# Mutating a nanobody against a bacterial toxin

The target was a bacterial toxin: MKVHKSALKHGIPEEDSIYAATWALWIEDLDEDSPARQLRLGFDQSGRLLEIVLLVFDSGNELIIHSMKARPHMKNLLP

The starting nanobody, numbered sequentially like the target: EVQLVESGGGLVQTGGSLRLSCTASGSFSFDGAAGWYRQVPGTQYELVAGIKNDDYFNYEDSVKGRFTISRDNAKNTLYLQMNSLKPEDTGMYYCAGRGKGRRKLSWGQGTQVTVSS

A model of the two together, with the target as the first chain:
Amino acid sequence: MKVHKSALKHGIPEEDSIYAATWALWIEDLDEDSPARQLRLGFDQSGRLLEIVLLVFDSGNELIIHSMKARPHMKNLLP
Amino acid sequence: EVQLVESGGGLVQTGGSLRLSCTASGSFSFDGAAGWYRQVPGTQYELVAGIKNDDYFNYEDSVKGRFTISRDNAKNTLYLQMNSLKPEDTGMYYCAGRGKGRRKLSWGQGTQVTVSS
Repeated sequence: MKVHKSALKHGIPEEDSIYAATWALWIEDLDEDSPARQLRLGFDQSGRLLEIVLLVFDSGNELIIHSMKARPHMKNLLP
Repeated sequence: EVQLVESGGGLVQTGGSLRLSCTASGSFSFDGAAGWYRQVPGTQYELVAGIKNDDYFNYEDSVKGRFTISRDNAKNTLYLQMNSLKPEDTGMYYCAGRGKGRRKLSWGQGTQVTVSS
């Protein structure tokens, strides 16, 4: 799993983004295209809920393209 | 259709042990990232323990040294061994994971763990 430069613009460190995406509580495909775009919600190591968008390539490679502190209403998606 | 079925929860005294099991059915296989999550009603879900590729583990700080996550791919089962249980461990425990080649997270229905004083 790698982090694209575009995912750094909200000041989330790469390691926090990878952690939250790896152990996400919520995963949803945003489209049926290839590479697939996924929304993930997961906590980073400091307890912040992150809102993450990543690409899943046909190879199985994953690229995080967006990472930010989750908007307040996103908690409603958690199980 | 994929179903994850948790078992092994129950009532136990402080200092006791439980082993949670999560058996997958259908086309699901535990060969990606998988984990156990817990929730006390009115609180946030938390990752208790996670496993990826059988060699990458993550534990919530309060359970380190007491809980052990493992899986048996031949039985398609994820385990959580819980030792030295505390009242703070009380909650609903859910297993979750991605199956082979799957992009969607699957969740079980949960198993209740209650630790009495």

No binder described here was made or assayed, and all structures and binding effects are predictions.

## Y56P/R103Y

The first mutant altered binder Y56 in CDR2 and R103 in CDR3. Their contacts were unknown, because the starting template could not be placed reliably on the toxin. If tested, the mutant was expected to come out behind the template. It too lacked a dependable pose.

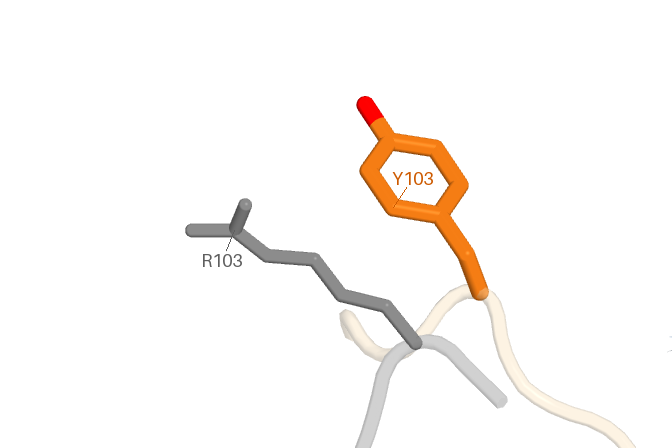
R103Y, with no target residue near enough to draw; in close-ups the old side chain is gray, the new one orange and the target blue. The close-ups each come from a single predicted structure, whose polar contacts are dashed; the description keeps to bonds found in a majority of the models.

## I51E/L105Y

Binder I51 in CDR2 became acidic and L105 in CDR3 aromatic, neither having known contacts. Given these mutations, the model expected diminished binding. Placement stayed uncertain, leaving no structural explanation.

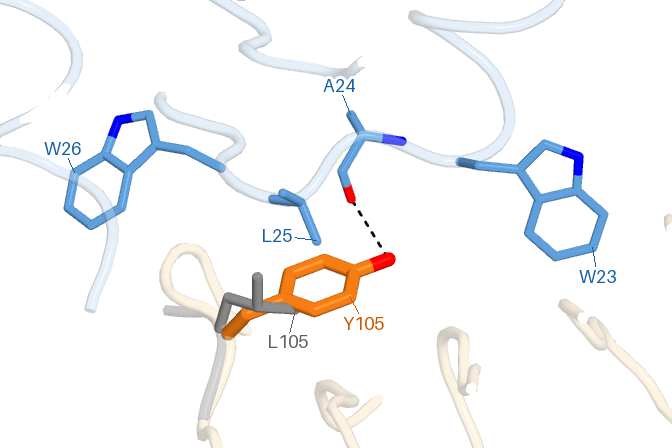
L105Y near target W23, A24, L25 and W26.

## G50L/R103K

Still on the starting template, G50 in CDR2 gained a side chain while R103 became another base. The pair rendered the binder less potent in the prediction, again without a settled binding mode.

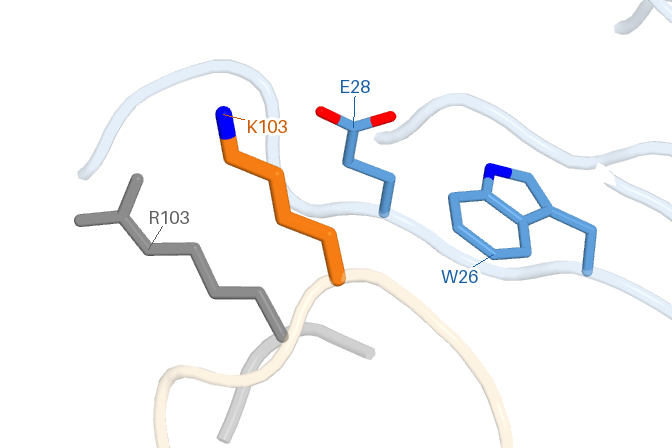
R103K near target W26 and E28.

## G50Y/Y56L

This mutant added a ring at binder position 50 and removed one at 56. Were it made, binding would probably be compromised. No trustworthy contacts emerged to show why.

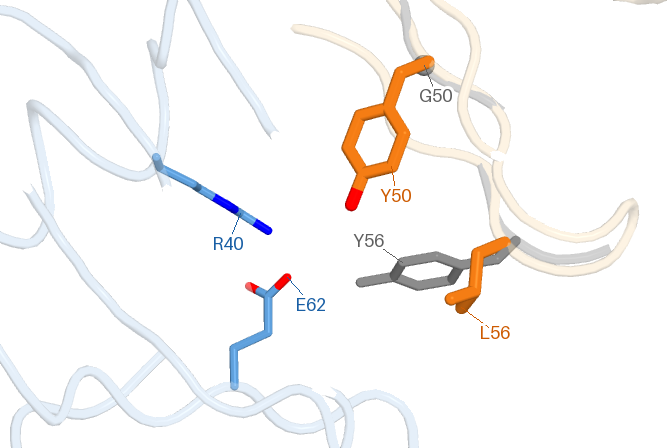
G50Y/Y56L with target R40 and E62.

## G50I/I51W

Adjacent CDR2 residues were both enlarged. The mutant was predicted to fall behind the template, and the extra hydrophobic bulk produced no definite pose.

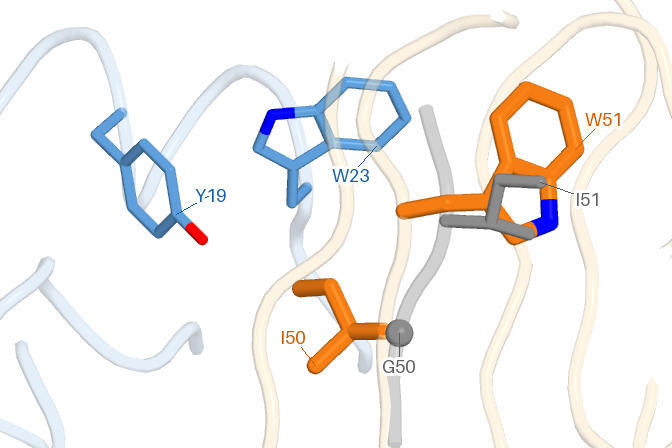
G50I/I51W with target Y19 and W23.

## G101D/L105V

In CDR3, whose contacts were still undefined, G101 became acidic and L105 was shortened. The model expected improved binding, and this mutant became the template.

A credible pose now appeared. Binder V105 lay against target strand residues L25, W26 and I27, while D101 made no persistent contact. Valine favors extended backbone and may have suited this hydrophobic strand, although aspartate could also have helped by restricting the loop.

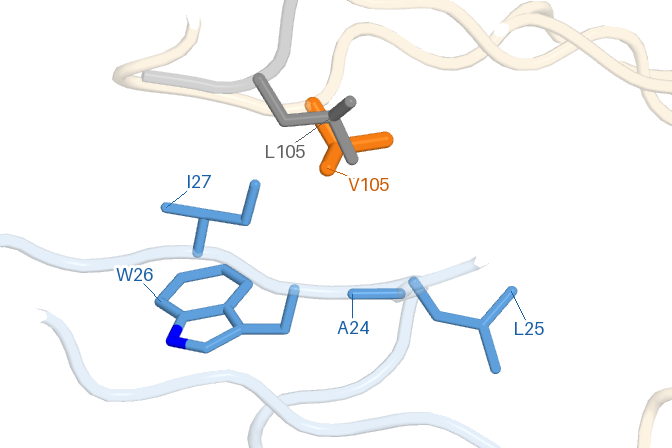
L105V beside target A24, L25, W26 and I27.

## Y56A/R103I

Binder Y56 rested on target W23, and R103 formed a salt bridge with target D29. Replacing them rendered the binder far less potent in the prediction. The pose became unreliable, plausibly because an aromatic contact and a charge pair were removed together.

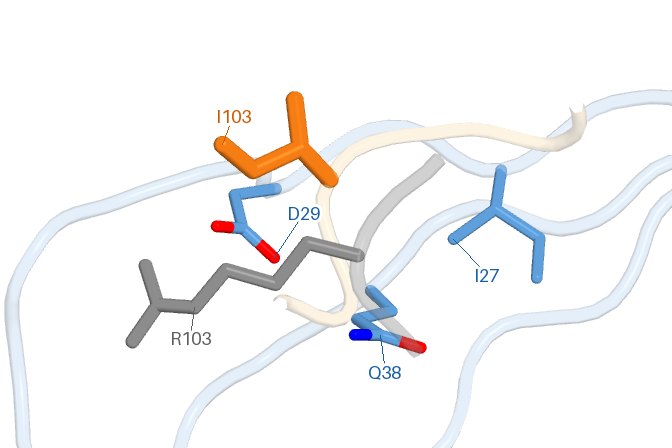
R103I on the template's pose, near target I27, D29 and Q38.

## Y56R/R98K

Binder Y56 lay on target W23. R98, in CDR3, hydrogen-bonded to the backbone of target T22 and touched I27, close to the like charge of R40. If both mutations were made, binding would probably suffer.

K98 reproduced the arginine's interactions, but R56 found no lasting partner. Binder A33 also lost target W23, and binder N58 lost target Y19. The missing tyrosine thus seemed the likelier cause, loosening the hold on the target's helix.

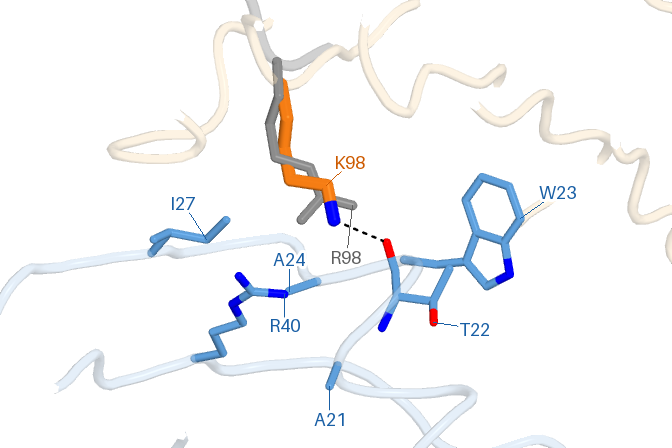
R98K near target T22, I27 and R40.

## A33F/G50F

Binder A33 in CDR1 sat against target W23, which G50 only grazed. With phenylalanine at both, the mutant was expected to come out far behind the template. It could not be placed with confidence, suggesting too little room for both rings beside the tryptophan.

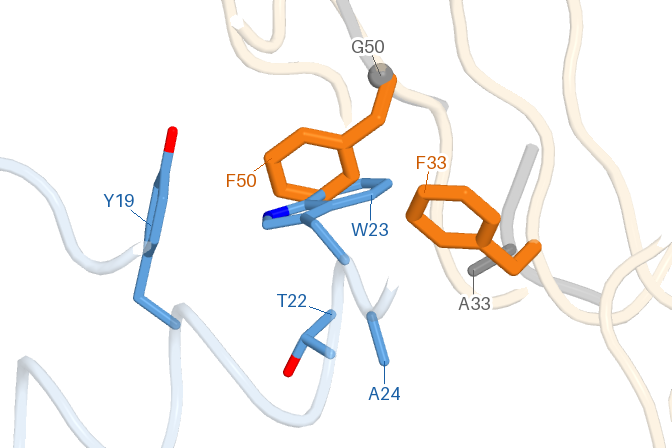
A33F/G50F on the template's pose, near target Y19, T22 and W23.

## D31T/N58E

Binder D31 in CDR1 had no regular partner, whereas N58 in CDR2 touched target Y19 and W23 and hydrogen-bonded to Y19. The model expected essentially unaltered binding, and the template was kept.

T31 remained unengaged. E58 retained the packing without the hydrogen bond, and binder R103 added packing against target D29. That hydrogen bond therefore appeared dispensable.

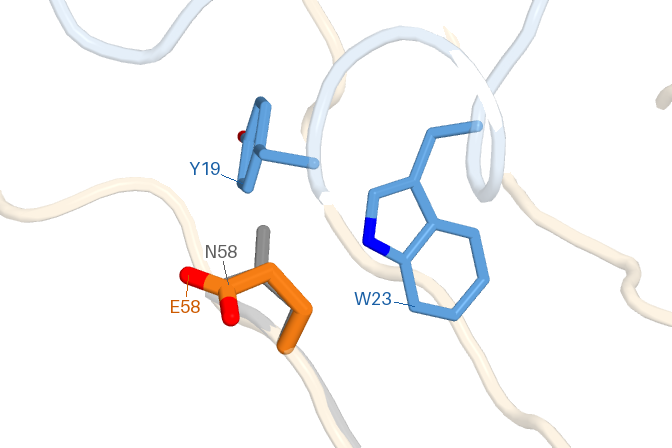
N58E beside target Y19 and W23.

## N58E/R98I

N58E, at target Y19 and W23, was next paired with replacement of binder R98, which bonded to the target's T22 backbone and touched I27 near R40. The pair rendered the binder more potent in the prediction and was carried forward.

E58 behaved as before. I98 kept the contact with target I27, shedding both the hydrogen bond and the nearby like charge. Binder Q44 gained a hydrogen bond to the backbone of target G47, while binder A33 and Y45 lost their packing on target W23 and F43, respectively. Since N58E had appeared in a neutral mutant, relief of repulsion from target R40 was the likeliest explanation.

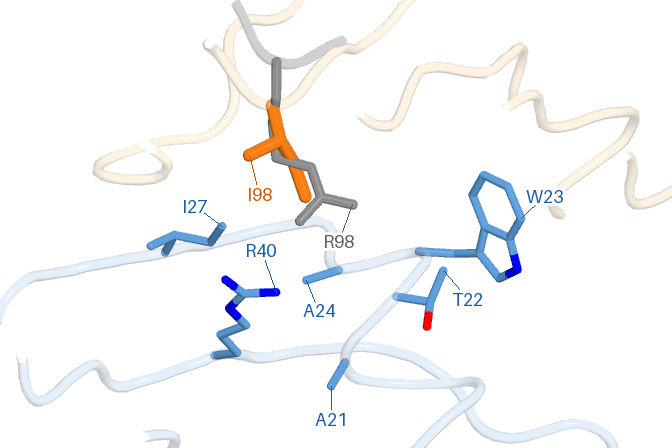
R98I near target T22, I27 and R40.

## G50E/Y56M/E58R/R102Q

Binder G50, Y56 and E58 bordered target W23, with E58 also on Y19. R102, in CDR3, formed a salt bridge with target E62 and hydrogen bonds involving Q38 and G60. Were these mutations made, binding would probably be severely compromised. No firm pose remained, perhaps because the aromatic patch and the salt bridge were disturbed at once.

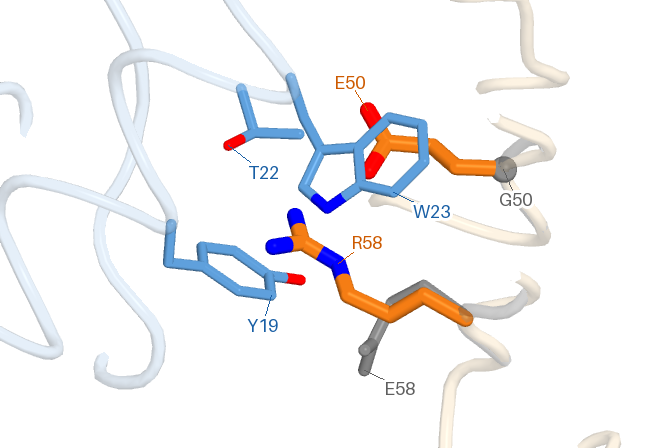
E58R/G50E on the template's pose, near target Y19, T22 and W23.

## A34G/G50E/Y56M/R102G

Here G50E and Y56M were joined by glycines at binder A34, a CDR1 residue brushing target W23, and R102, the partner of target E62. The mutant was predicted to finish far behind the template. Its placement was doubtful even with E58 retained. Glycine could not preserve the salt bridge and may also have loosened the loops.

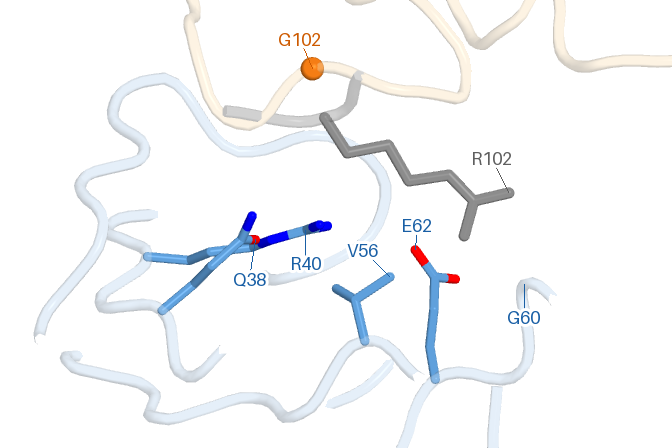
R102G on the template's pose, near target Q38, R40, G60 and E62.

## G50W/E58V/R102S/R103N

Binder G50 and E58 adjoined target W23, while R102 and R103 paired with target E62 and D29. Given these mutations, the model expected greatly diminished binding. It found no convincing pose, consistent with the loss of both salt bridges, although crowding by W50 could have contributed.

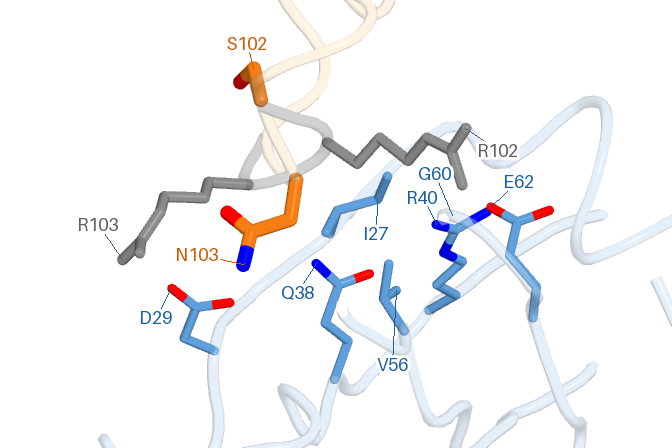
R102S/R103N on the template's pose, near target D29, Q38 and E62.

## A33P/N53S/D54S/K104R

Binder A33 lightly touched target T22 and W23, and K104 in CDR3 skimmed target I27. N53 and D54 in CDR2 had no stable contacts. These mutations rendered the binder more potent in the prediction, giving a new template.

The mutated positions engaged the target much as before, and binder R102 added packing against target G60. Proline may have stiffened CDR1, but the contacts did little to explain the gain.

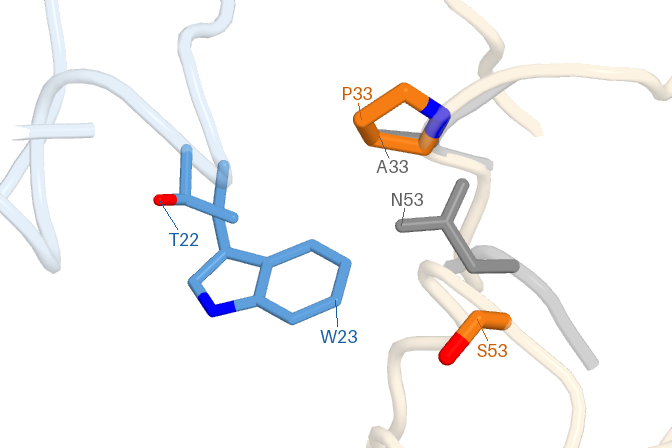
A33P/N53S with target T22 and W23.

## Y56R/R103Y/R104T/V105P

Binder Y56 touched target W23, R103 paired with target D29, R104 grazed target I27, and V105 covered target L25 to I27. If this mutant were made, binding would probably be badly impaired. The pose was no longer dependable. Beyond the lost ring and charges, proline may have distorted the backbone alongside the target's strand.

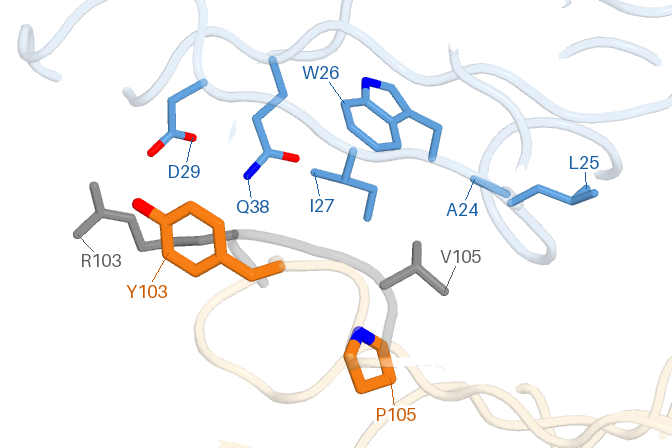
V105P/R103Y on the template's pose, near target L25, W26, I27 and D29.

## I51V/E58P/I98E/V105L

Binder I51 brushed target W23, E58 lay on target Y19 and W23, I98 on target I27, and V105 along target L25 to I27. The mutant was expected to come out far behind the template.

V51 changed little, but P58 kept only target W23 and L105 only target L25. E98 still touched target I27 and formed a salt bridge with R40. Binder R102, now near that same arginine, lost target G60, and binder W107 lost its hydrogen bond to the target's L25 backbone. The new charge pair apparently could not offset a poorer fit along the strand and helix.

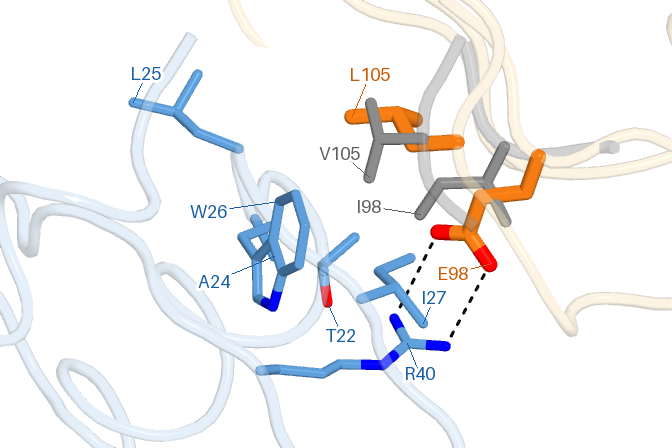
V105L/I98E near target L25, W26, I27 and R40.

## A34P/G50D

Binder A34 and G50 both lay at the fringe of target W23. Given proline and aspartate there, the model expected much weaker binding. No reliable pose was obtained, possibly reflecting backbone strain or a charge buried beside the tryptophan.

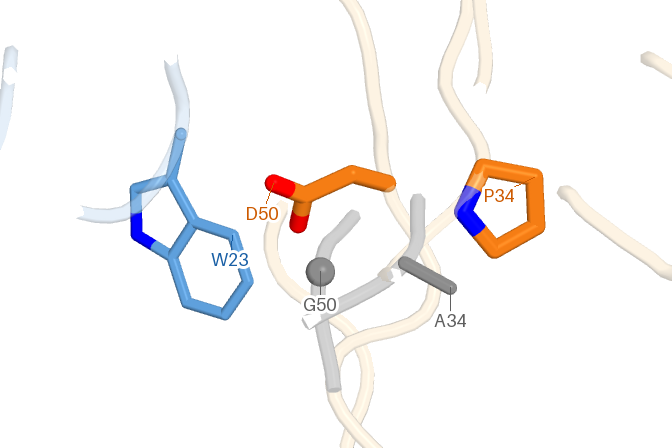
A34P/G50D on the template's pose, near target W23.

## What the target asks of a binder

The best design carried A33P/N53S/D54S/N58E/R98I/G101D/K104R/L105V: EVQLVESGGGLVQTGGSLRLSCTASGSFSFDGPAGWYRQVPGTQYELVAGIKSSDYFEYEDSVKGRFTISRDNAKNTLYLQMNSLKPEDTGMYYCAGIGKDRRRVSWGQGTQVTVSS

Its predicted binding was far better than that of the starting nanobody, although the modelled interface was only moderately certain.

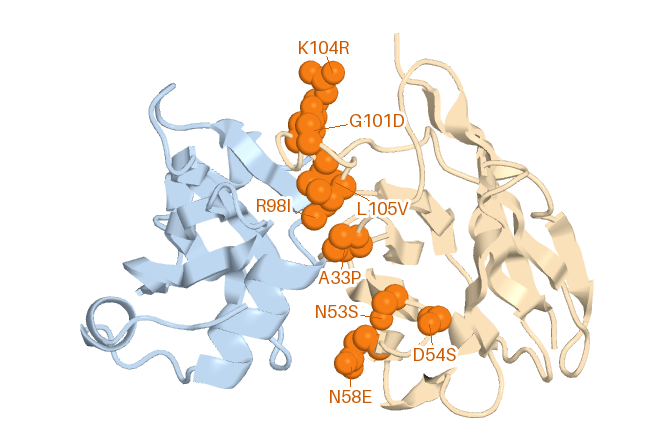
The final complex, with the target pale blue, the binder pale orange and the mutated side chains as orange spheres.

The predictions favored covering a hydrophobic strand and the neighboring aromatic residues. On the target's L25 to I27 strand, they preferred compact valine at binder position 105 and uncharged isoleucine at 98. Around target Y19 and W23, they favored tyrosine at binder position 56 and accepted asparagine or glutamate at 58. Binder arginines 102 and 103 complemented target E62 and D29.

The unmutated framework also contributed. Binder Y37 and L47 met target W23, binder Y37, Y45 and W107 contacted target L25, the last two also reaching P79, and binder Q44 engaged target F43 and G47.

The predictions argued against any tested replacement of binder G50, against removing Y56, R102 or R103, and against a positive charge at 98 beside target R40. Because mutations always came in groups, these preferences remained inferences about individual positions.